The target is a bacterial Phage Gp37/Gp68 family protein.

Target sequence: MSTKIEWTTETWNPVTGCTQLSAGCANCYAKTIALQMQKNGVRKYMNGFTVTMHEYTLNMPRLLREPSFIFVCSMSDLFHKDVPFEFIDKVMAVIRSTPRHTYQILTKRAERMAEYFATRAIPANVWLGVTVEVPSVKYRIDCLRNLPASIRFLSCEPLVEDLGELDLTNIDWVIVGGEHAINARPMKEEWVLSIKEQAEKQGALFFFKQWGSIGSDGVYRSVERNGSELQGKTYKAMTTVNRHTLFG

Starting nanobody, numbered sequentially like the target: QVQLVESGGGLVQAGASLRLSCAASGSTREFLLSVVGWYRQAPGKQRELVAAINGFSGITNYADSVKGRFTISRDRAKNMVYLQMNSLKPEDTAVYYCNFALPILGMTLKSWGQGTQVTVSS

The two are predicted to dock like this:
């Protein structure tokens, strides 16, 4: 009732660039933005969408004095094959040195993530997650579920197919969203509700992020206009992500 | 959506103690995924962090000006966060706000209560 709501964004991109891996990559917004930033002469994107490590950015989280939630590698994948484990070690050292912060690390390269942590401790302030857009990548959940992270989460974004039955054992949080792209693929409400029901039955938190560029009624509009209402509930204040802070 | 209700403010003399409470609506799992903080705002000043507690790790953080005097704690079963304020000084006078921060994949939802007034007379 008397609660004010506000949204903030904190991202940290010591790696930029990626290579397309699955059907969810077909309309890659990060690639489009990286190439535009390259065209505009932005230092971090001087190599466009080629995987690049940016050691000069490693100290950034230490400069944030207040406890923050930091999304790591929002424009890339920290566990990409071209990111040496030695560089990931440097990223993790920064994370361990800033226990006031909480870091979310999302990957489509679940097997490499599991390999990295097979011989290394997961910092207590790291949340690990995997992207699950289609049924063929559900195996990523199996790579994640038994890793000793404080929080394990799924990002079903873009959700581009019915995922069917999900085993959410040891999964704490499931986030669902539609595709944001010119050629966006529609997300059906029944797919979303199936995930919601399964998360609730298996003790995972469910969050509906947005419809994306194709609304619940099948109409192409801005993400903001299509909104985030699901069965009369709104995950309010889904503001446009500030591109500057997202790419930093 | 998370709703926050602060209580426990008041007028006290310097050297006294107060205990602020913040009740948060939501599931225990939302509470574990969040950072809950106390901020304060004196007249004409910017809102500043006083203390924070991480729901999943239990790690606490304090402003330098309150270290040793203030203690943040939680009751996970009741979704309550407390700020025990000891050895209060006139410069602690402010409106104290509870803040609940929940991460949503690259974005953070921050919810703020309406605040509770703490006034410390010399």
């Amino acid at each position: 009732m008397s609660t004010k709501i506000e949204w903030t964004t904190e991202t940290w991109n010591p790696v930029t660039g990626c290579t397309q891996l699955s059907a969810g990559c077909a309309n890659c917004y990060a690639k489009t933005i990286a190439l535009q930033m390259q065209k505009n002469g932005v230092r971090k994107y001087m190599n466009g969408f080629t995987v690049t490590m940016h050691e000069y950015t490693l100290n950034m989280p230490r400069l944030l004095r207040e406890p923050s939630f930091i999304f790591v590698c929002s424009m890339s994948d920290l566990f990409h094959k071209d990111v040496p484990f030695e560089f990931i070690d440097k990223v993790m050292a920064v994370i361990r040195s800033t226990p006031r912060h909480t870091y979310q690390i999302l990957t489509k390269r679940a097997e490499r993530m599991a390999e990295y942590f097979a011989t290394r401790a997961i910092p207590a302030n790291v949340w690990l997650g995997v992207t699950v857009e289609v049924p063929s990548v559900k195996y990523r959940i199996d790579c994640l579920r038994n890793l000793p992270a404080s929080i394990r989460f799924l990002s079903c974004e873009p959700l581009v197919e019915d995922l069917g039955e999900l085993d959410l054992t040891n999964i704490d949080w499931v986030i669902v969203g539609g595709e944001h792209a010119i050629n966006a693929r529609p997300m059906k409400e029944e797919w979303v509700l199936s995930i919601k029901e399964q998360a609730e039955k298996q003790g995972a938190l469910f969050f509906f992020k947005q419809w994306g560029s194709i609304g619940s009624d099948g109409v192409y509009r801005s993400v903001e206009r299509n909104g985030s209402e699901l069965q009369g509930k709104t995950y309010k204040a889904m503001t446009t992500v500030n591109r500057h802070t997202l790419f930093g | 959506q998370v709703q926050l209700v602060e209580s426990g403010g008041g007028l006290v003399q310097a050297g006294a103690s107060l205990r602020l409470s913040c009740a948060a609506s939501g599931s225990t799992r939302e509470f574990l995924l969040s950072v809950v903080g106390w901020y304060r705002q004196a007249p004409g000043k910017q809102r500043e962090l006083v203390a924070a507690i991480n729901g999943f790790s239990g790690i606490t953080n304090y402003a330098d000006s309150v270290k040793g005097r203030f203690t943040i704690s939680r009751d996970r079963a009741k979704n309550m966060v407390y700020l025990q304020m000891n050895s209060l000084k006139p410069e602690d006078t402010a409106v104290y706000y509870c803040n609940f921060a929940l991460p949503i994949l690259g974005m953070t939802l921050k919810s703020w209560g309406q605040g509770t007034q703490v006034t410390v007379s010399s």

All structures and binding outcomes here were computed rather than measured.

The first candidate combined V35F and L109N. The binder's Val35, in CDR1, rested on the target's Phe69, and Leu109, in CDR3, on the target's Ile5 and Trp7. Under these mutations, predicted affinity fell sharply. No reliable binding pose emerged, so crowding by the new ring and the loss of a hydrophobic side chain at 109 are only possible explanations.

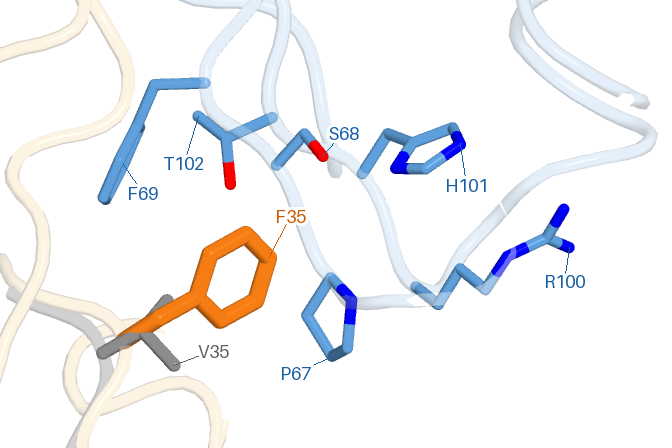
V35F laid onto the starting pose near the target's Pro67 and Phe69, with the old side chain gray, the new one orange and target residues blue. The close-ups each come from a single predicted structure, whose polar contacts are dashed; only those that persist from model to model count as bonds in the text.

Next came P103F and L109Y, both in CDR3. Pro103 sat against the target's Phe69, Gln104, Trp127 and Trp173, while Leu109 touched its Ile5 and Trp7. Predicted binding improved, making this the running best. The binder shifted position: Phe103 lay against the target's Trp7, Thr8, Thr9 and Phe69 and hydrogen-bonded through its backbone to Gln104, while Tyr109 met the target's Phe207. The binder's Val35 also reached Trp7, although its Tyr39 traded a hydrogen bond to the target's Glu66 for one to Glu6. The new rings probably suited this aromatic surface, but neither can be credited alone.

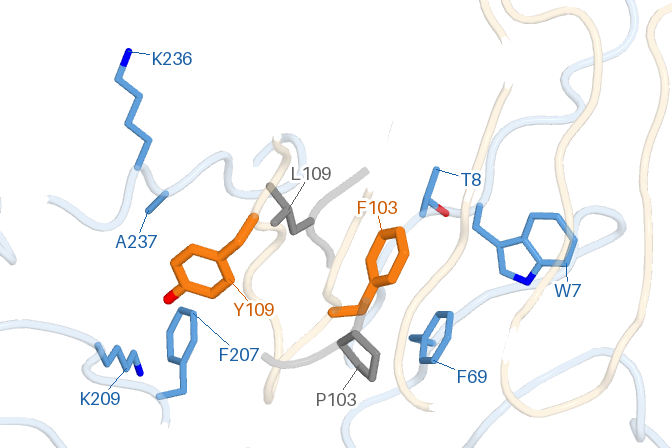
P103F and L109Y with the target's Trp7, Thr8, Phe69 and Phe207.

R29K and M107E were then tried together. Arg29, in CDR1, formed a salt bridge with the target's Asp172 and a hydrogen bond to its Gly203 backbone, while Met107, in CDR3, leaned on the target's Lys209. Against the running best, the binding prediction was a tie. Lys29 kept both polar interactions, and Glu107 formed a salt bridge with Lys209 and touched the target's Thr239 and Val241. The mutations were not kept.

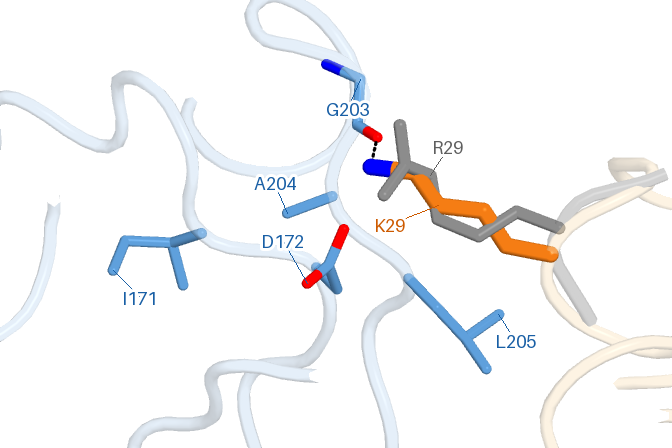
R29K beside the target's Asp172, Gly203 and Leu205.

The following candidate carried only M107E, replacing the methionine beside the target's Lys209. Its affinity was estimated to be close to that of the running best. The salt bridge formed again, but pulling charged groups out of water is costly, which may have canceled the benefit. Met107 stayed.

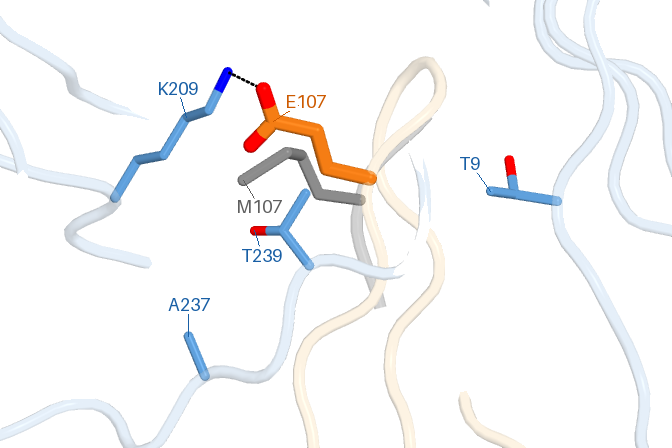
M107E near the target's Lys209 and Thr239.

Another candidate joined R29N, A52V and L105Y. Arg29 paired with the target's Asp172, Ala52 in CDR2 touched its Trp7, and Leu105 in CDR3 nestled among its Phe71, Leu106 and Phe153. With these mutations, modeled affinity went down. Valine still touched Trp7, and tyrosine added contact with the target's Ile175 and a hydrogen bond to its Ser155. Asn29, however, lost the salt bridge and merely grazed the target's Leu205, and the binder's Glu30 and Asn61 lost contacts too. These losses may have outweighed the gains.

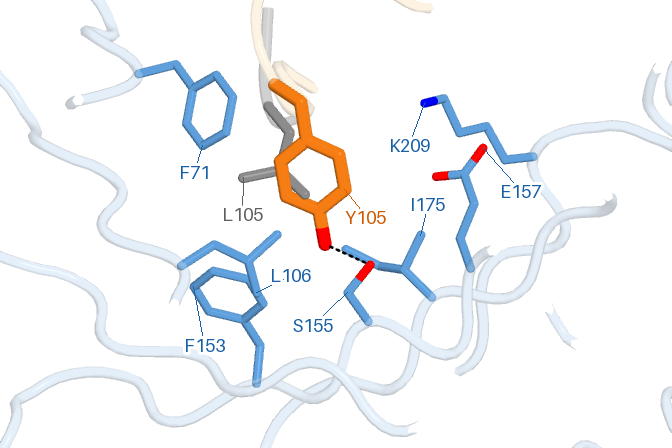
L105Y among the target's Phe71, Leu106, Phe153, Ser155 and Ile175.

R29K was next tested alone, replacing the arginine that held the target's Asp172 and Gly203. Predicted binding was essentially unchanged, and the running best stood. Lysine preserved the salt bridge and hydrogen bond and also touched the target's Leu205, suggesting that either long, positive side chain could serve here.

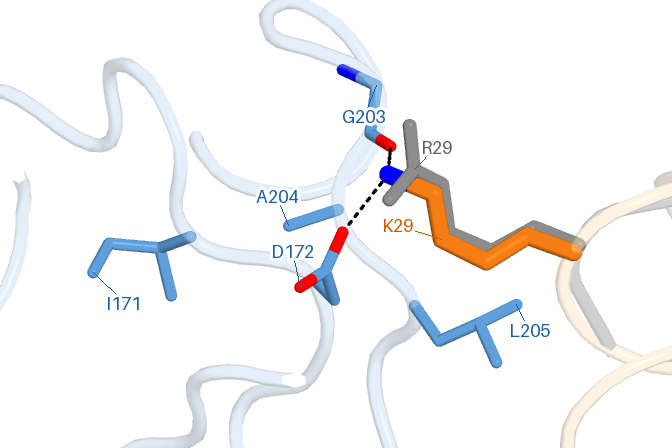
R29K with the target's Asp172, Gly203 and Leu205.

F56P, I104P and L105I followed. Phe56, in CDR2, covered the target's Trp127, Ser150 and Ile151. In CDR3, Ile104 touched the target's Trp173, Ile175 and Phe207, and Leu105 its Phe71, Leu106 and Phe153. The predicted advantage went to the running best by a wide margin. The variant could not be placed on the target with confidence. Proline restricts the backbone and lacks an amide hydrogen, so introducing it into both loops may have distorted them.

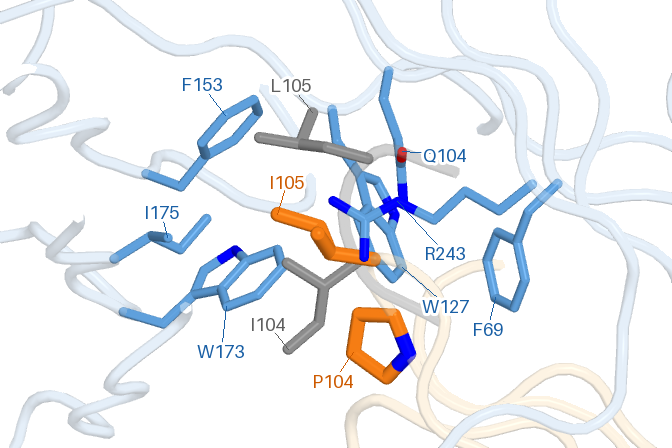
L105I and I104P near the target's Gln104, Phe153, Trp173 and Ile175.

The next candidate carried L33I, F103L and I104G. Leu33, in CDR1, lay on the target's Trp127, Ile151 and Trp173. Phe103 occupied the patch around the target's Trp7 and Phe69, and Ile104 the one around its Trp173 and Phe207. The variant's affinity was estimated to be lower than that of the running best. Ile33 kept its predecessor's partners and Leu103 kept most, but Gly104 only brushed the target's Thr9 and Gln104. Removing that hydrophobic side chain was plausibly the main cost, despite new contacts elsewhere.

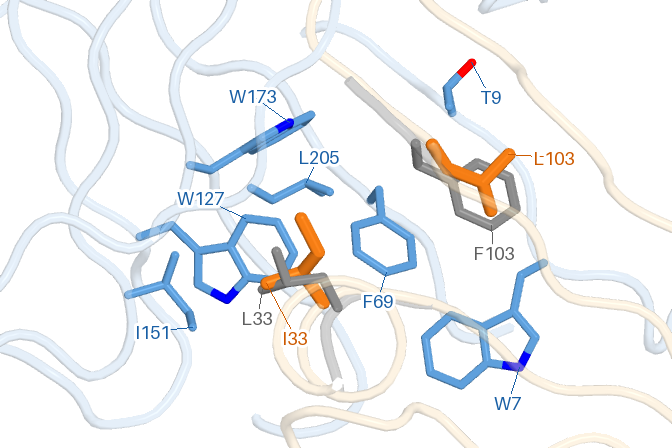
F103L and L33I with the target's Trp7, Phe69, Trp127, Ile151 and Trp173.

N54A shortened a CDR2 residue that rested on the target's Trp7. Under this mutation, computed affinity held steady. Alanine still touched Trp7, so the asparagine's amide apparently added little in this pose. The running best kept Asn54.

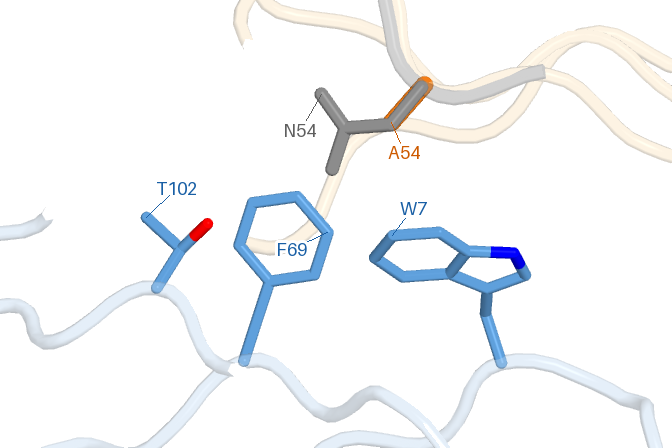
N54A near the target's Trp7, Phe69 and Thr102.

Then came L33W, V35S and Y109F. Leu33 contacted the target's Trp127, Ile151 and Trp173, Val35 its Trp7 and Phe69, and Tyr109 its Phe207. Predicted binding was greatly reduced. Of leucine's partners, the binder's new tryptophan retained only Ile151, and Ser35 lost Phe69. Phe109 stayed on Phe207 and added the target's Met238. An oversized residue at 33 and a small polar one at 35 may together have spoiled the fit of CDR1.

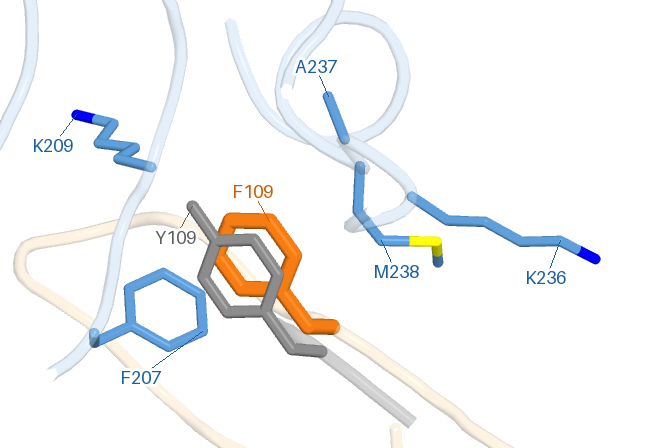
Y109F beside the target's Phe207, Lys236 and Met238.

R29K returned alongside V36M and F56L. Arg29 paired with the target's Asp172, Val36 in CDR1 had no lasting contact with the target, and Phe56 covered the target's Trp127, Ser150 and Ile151. The predicted advantage went to the variant, which became the running best. Lys29 kept the salt bridge, Met36 likewise stayed off the target, and Leu56 held Trp127 and Ile151 but not Ser150. These contacts do not explain the gain. R29K alone had tied, and an internal packing effect from Met36 is only a guess.

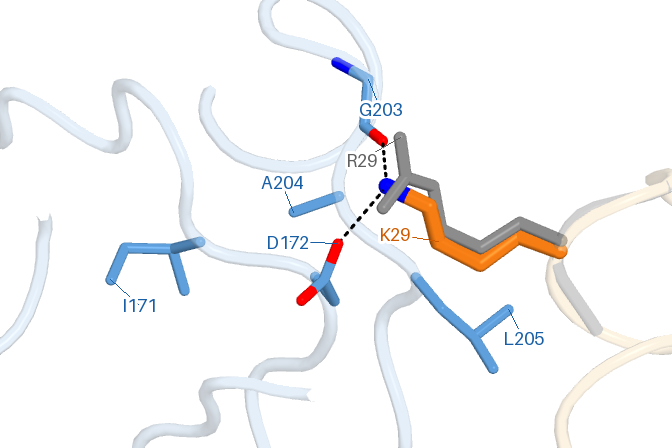
R29K next to the target's Asp172, Gly203 and Leu205.

On that background, K29F and L33V replaced the lysine paired with the target's Asp172 and the leucine on its Trp127, Ile151 and Trp173. The variant's affinity was estimated to be below that of the running best. Val33 kept those partners, but Phe29 touched only the target's Leu205, and the binder's Leu56 lost Ile151. As with asparagine at 29, the missing salt bridge and hydrogen bond were a likely cost, though neither substitution was tested alone.

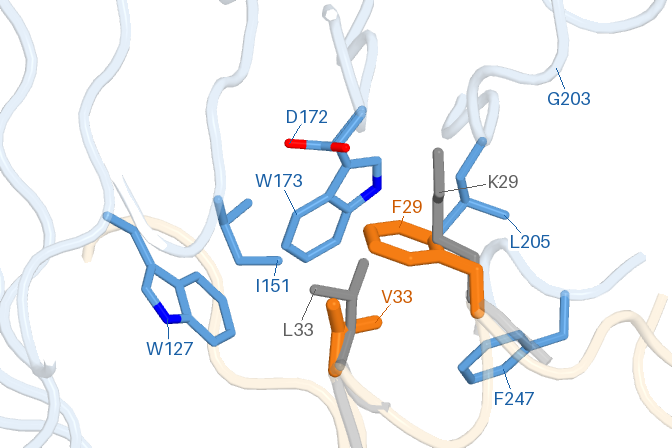
L33V and K29F with the target's Trp127, Ile151, Asp172, Trp173 and Leu205.

F103W, L105I and Y109F all altered CDR3. Phe103 touched the target's Trp7, Thr8, Thr9 and Phe69, Leu105 its Phe71 and Phe153, and Tyr109 its Phe207 and Lys236. With these mutations, predicted affinity dropped steeply. Trp103 lost Trp7 and Thr8, Phe109 lost Lys236, and Ile105 kept the same partners. Tryptophan may have been too bulky to sit as phenylalanine did, but the other mutations could share the blame.

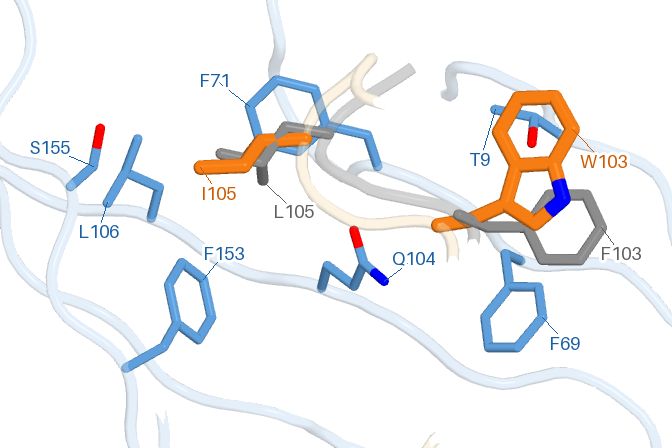
F103W and L105I near the target's Thr9, Phe69, Phe71 and Phe153.

Another candidate combined L56F, I59L and K110R. In CDR2, Leu56 lay on the target's Trp127 and Ile151 and Ile59 on its Trp7, while Lys110 in CDR3 formed a salt bridge with the target's Glu6. Modeled binding was about the same, so the running best remained. Phe56 regained the target's Ser150, and Leu59 and Arg110 repeated their predecessors' interactions, as might be expected of conservative swaps.

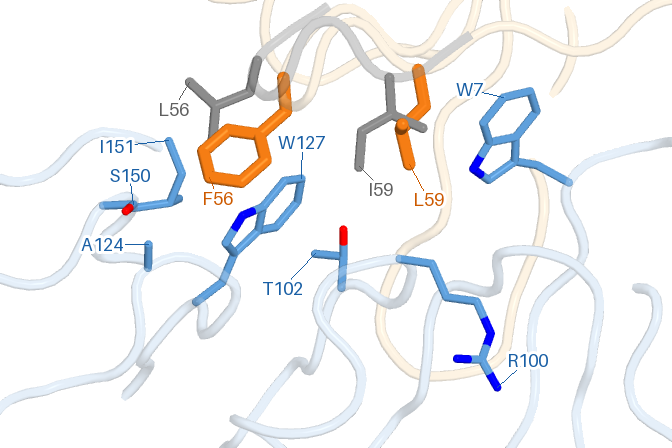
L56F and I59L with the target's Trp7, Trp127, Ser150 and Ile151.

E30G and L105N came next. Glu30, in CDR1, leaned on the target's Leu205, and Leu105 sat against its Phe71 and Phe153. The binding prediction heavily favored the running best. No dependable pose was found. A polar amide would be poorly suited to those aromatic rings, and glycine may also have loosened CDR1.

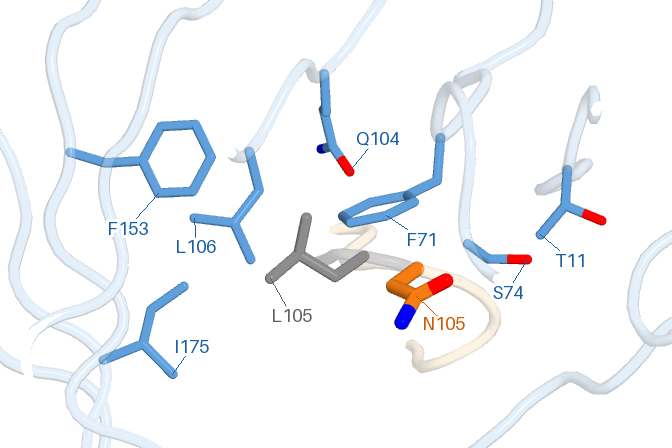
L105N near the target's Phe71, Leu106 and Phe153.

N54Q lengthened the CDR2 side chain resting on the target's Trp7 by one methylene group. This variant's affinity was estimated to be higher than that of the running best, and the mutation was kept. Gln54 touched the target's Phe69 as well as Trp7. Since alanine had tied with asparagine, the benefit probably came from the longer reach.

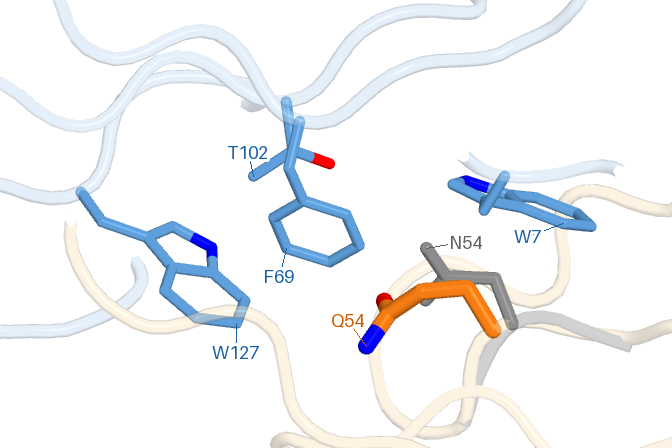
N54Q with the target's Trp7, Phe69, Thr102 and Trp127.

That candidate was the best overall. Carrying R29K, V36M, N54Q, F56L, P103F and L109Y, it had a confidently modeled interface and was predicted to bind far better than the starting nanobody.

Its sequence: QVQLVESGGGLVQAGASLRLSCAASGSTKEFLLSVMGWYRQAPGKQRELVAAIQGLSGITNYADSVKGRFTISRDRAKNMVYLQMNSLKPEDTAVYYCNFALFILGMTYKSWGQGTQVTVSS

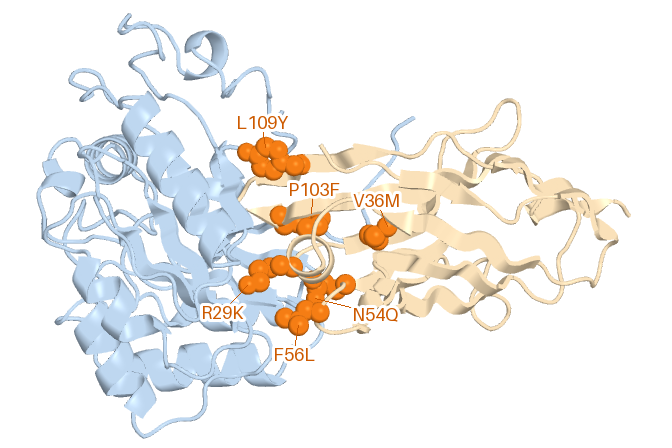
The final complex, with the target pale blue, the binder pale orange and side chains that differ from the start as orange spheres.

The predictions favor a binder that covers this target's aromatic surface with well-fitted hydrophobic side chains. CDR3 carries much of the interface, with Phe103 on the target's Trp7 and Phe69, Ile104 on its Trp173, Ile175 and Phe207, Leu105 on its Phe71 and Phe153, and Tyr109 on its Phe207. Around that core, the predictions favor leucine at binder position 33 against the target's Trp127, Ile151 and Trp173, valine at 35 and glutamine at 54 against its Trp7 and Phe69, and leucine or phenylalanine at 56. Position 29 appears to need lysine or arginine for the target's Asp172, whereas an added salt bridge from position 107 brought no predicted gain.

The predictions argue against an uncharged residue at 29, tryptophan at 33 or 103, phenylalanine or serine at 35, proline at 56 or 104, glycine at 30 or 104, and replacing Leu105 or Tyr109. Each of these was tried only alongside other mutations, so they are cautions rather than individually established rules.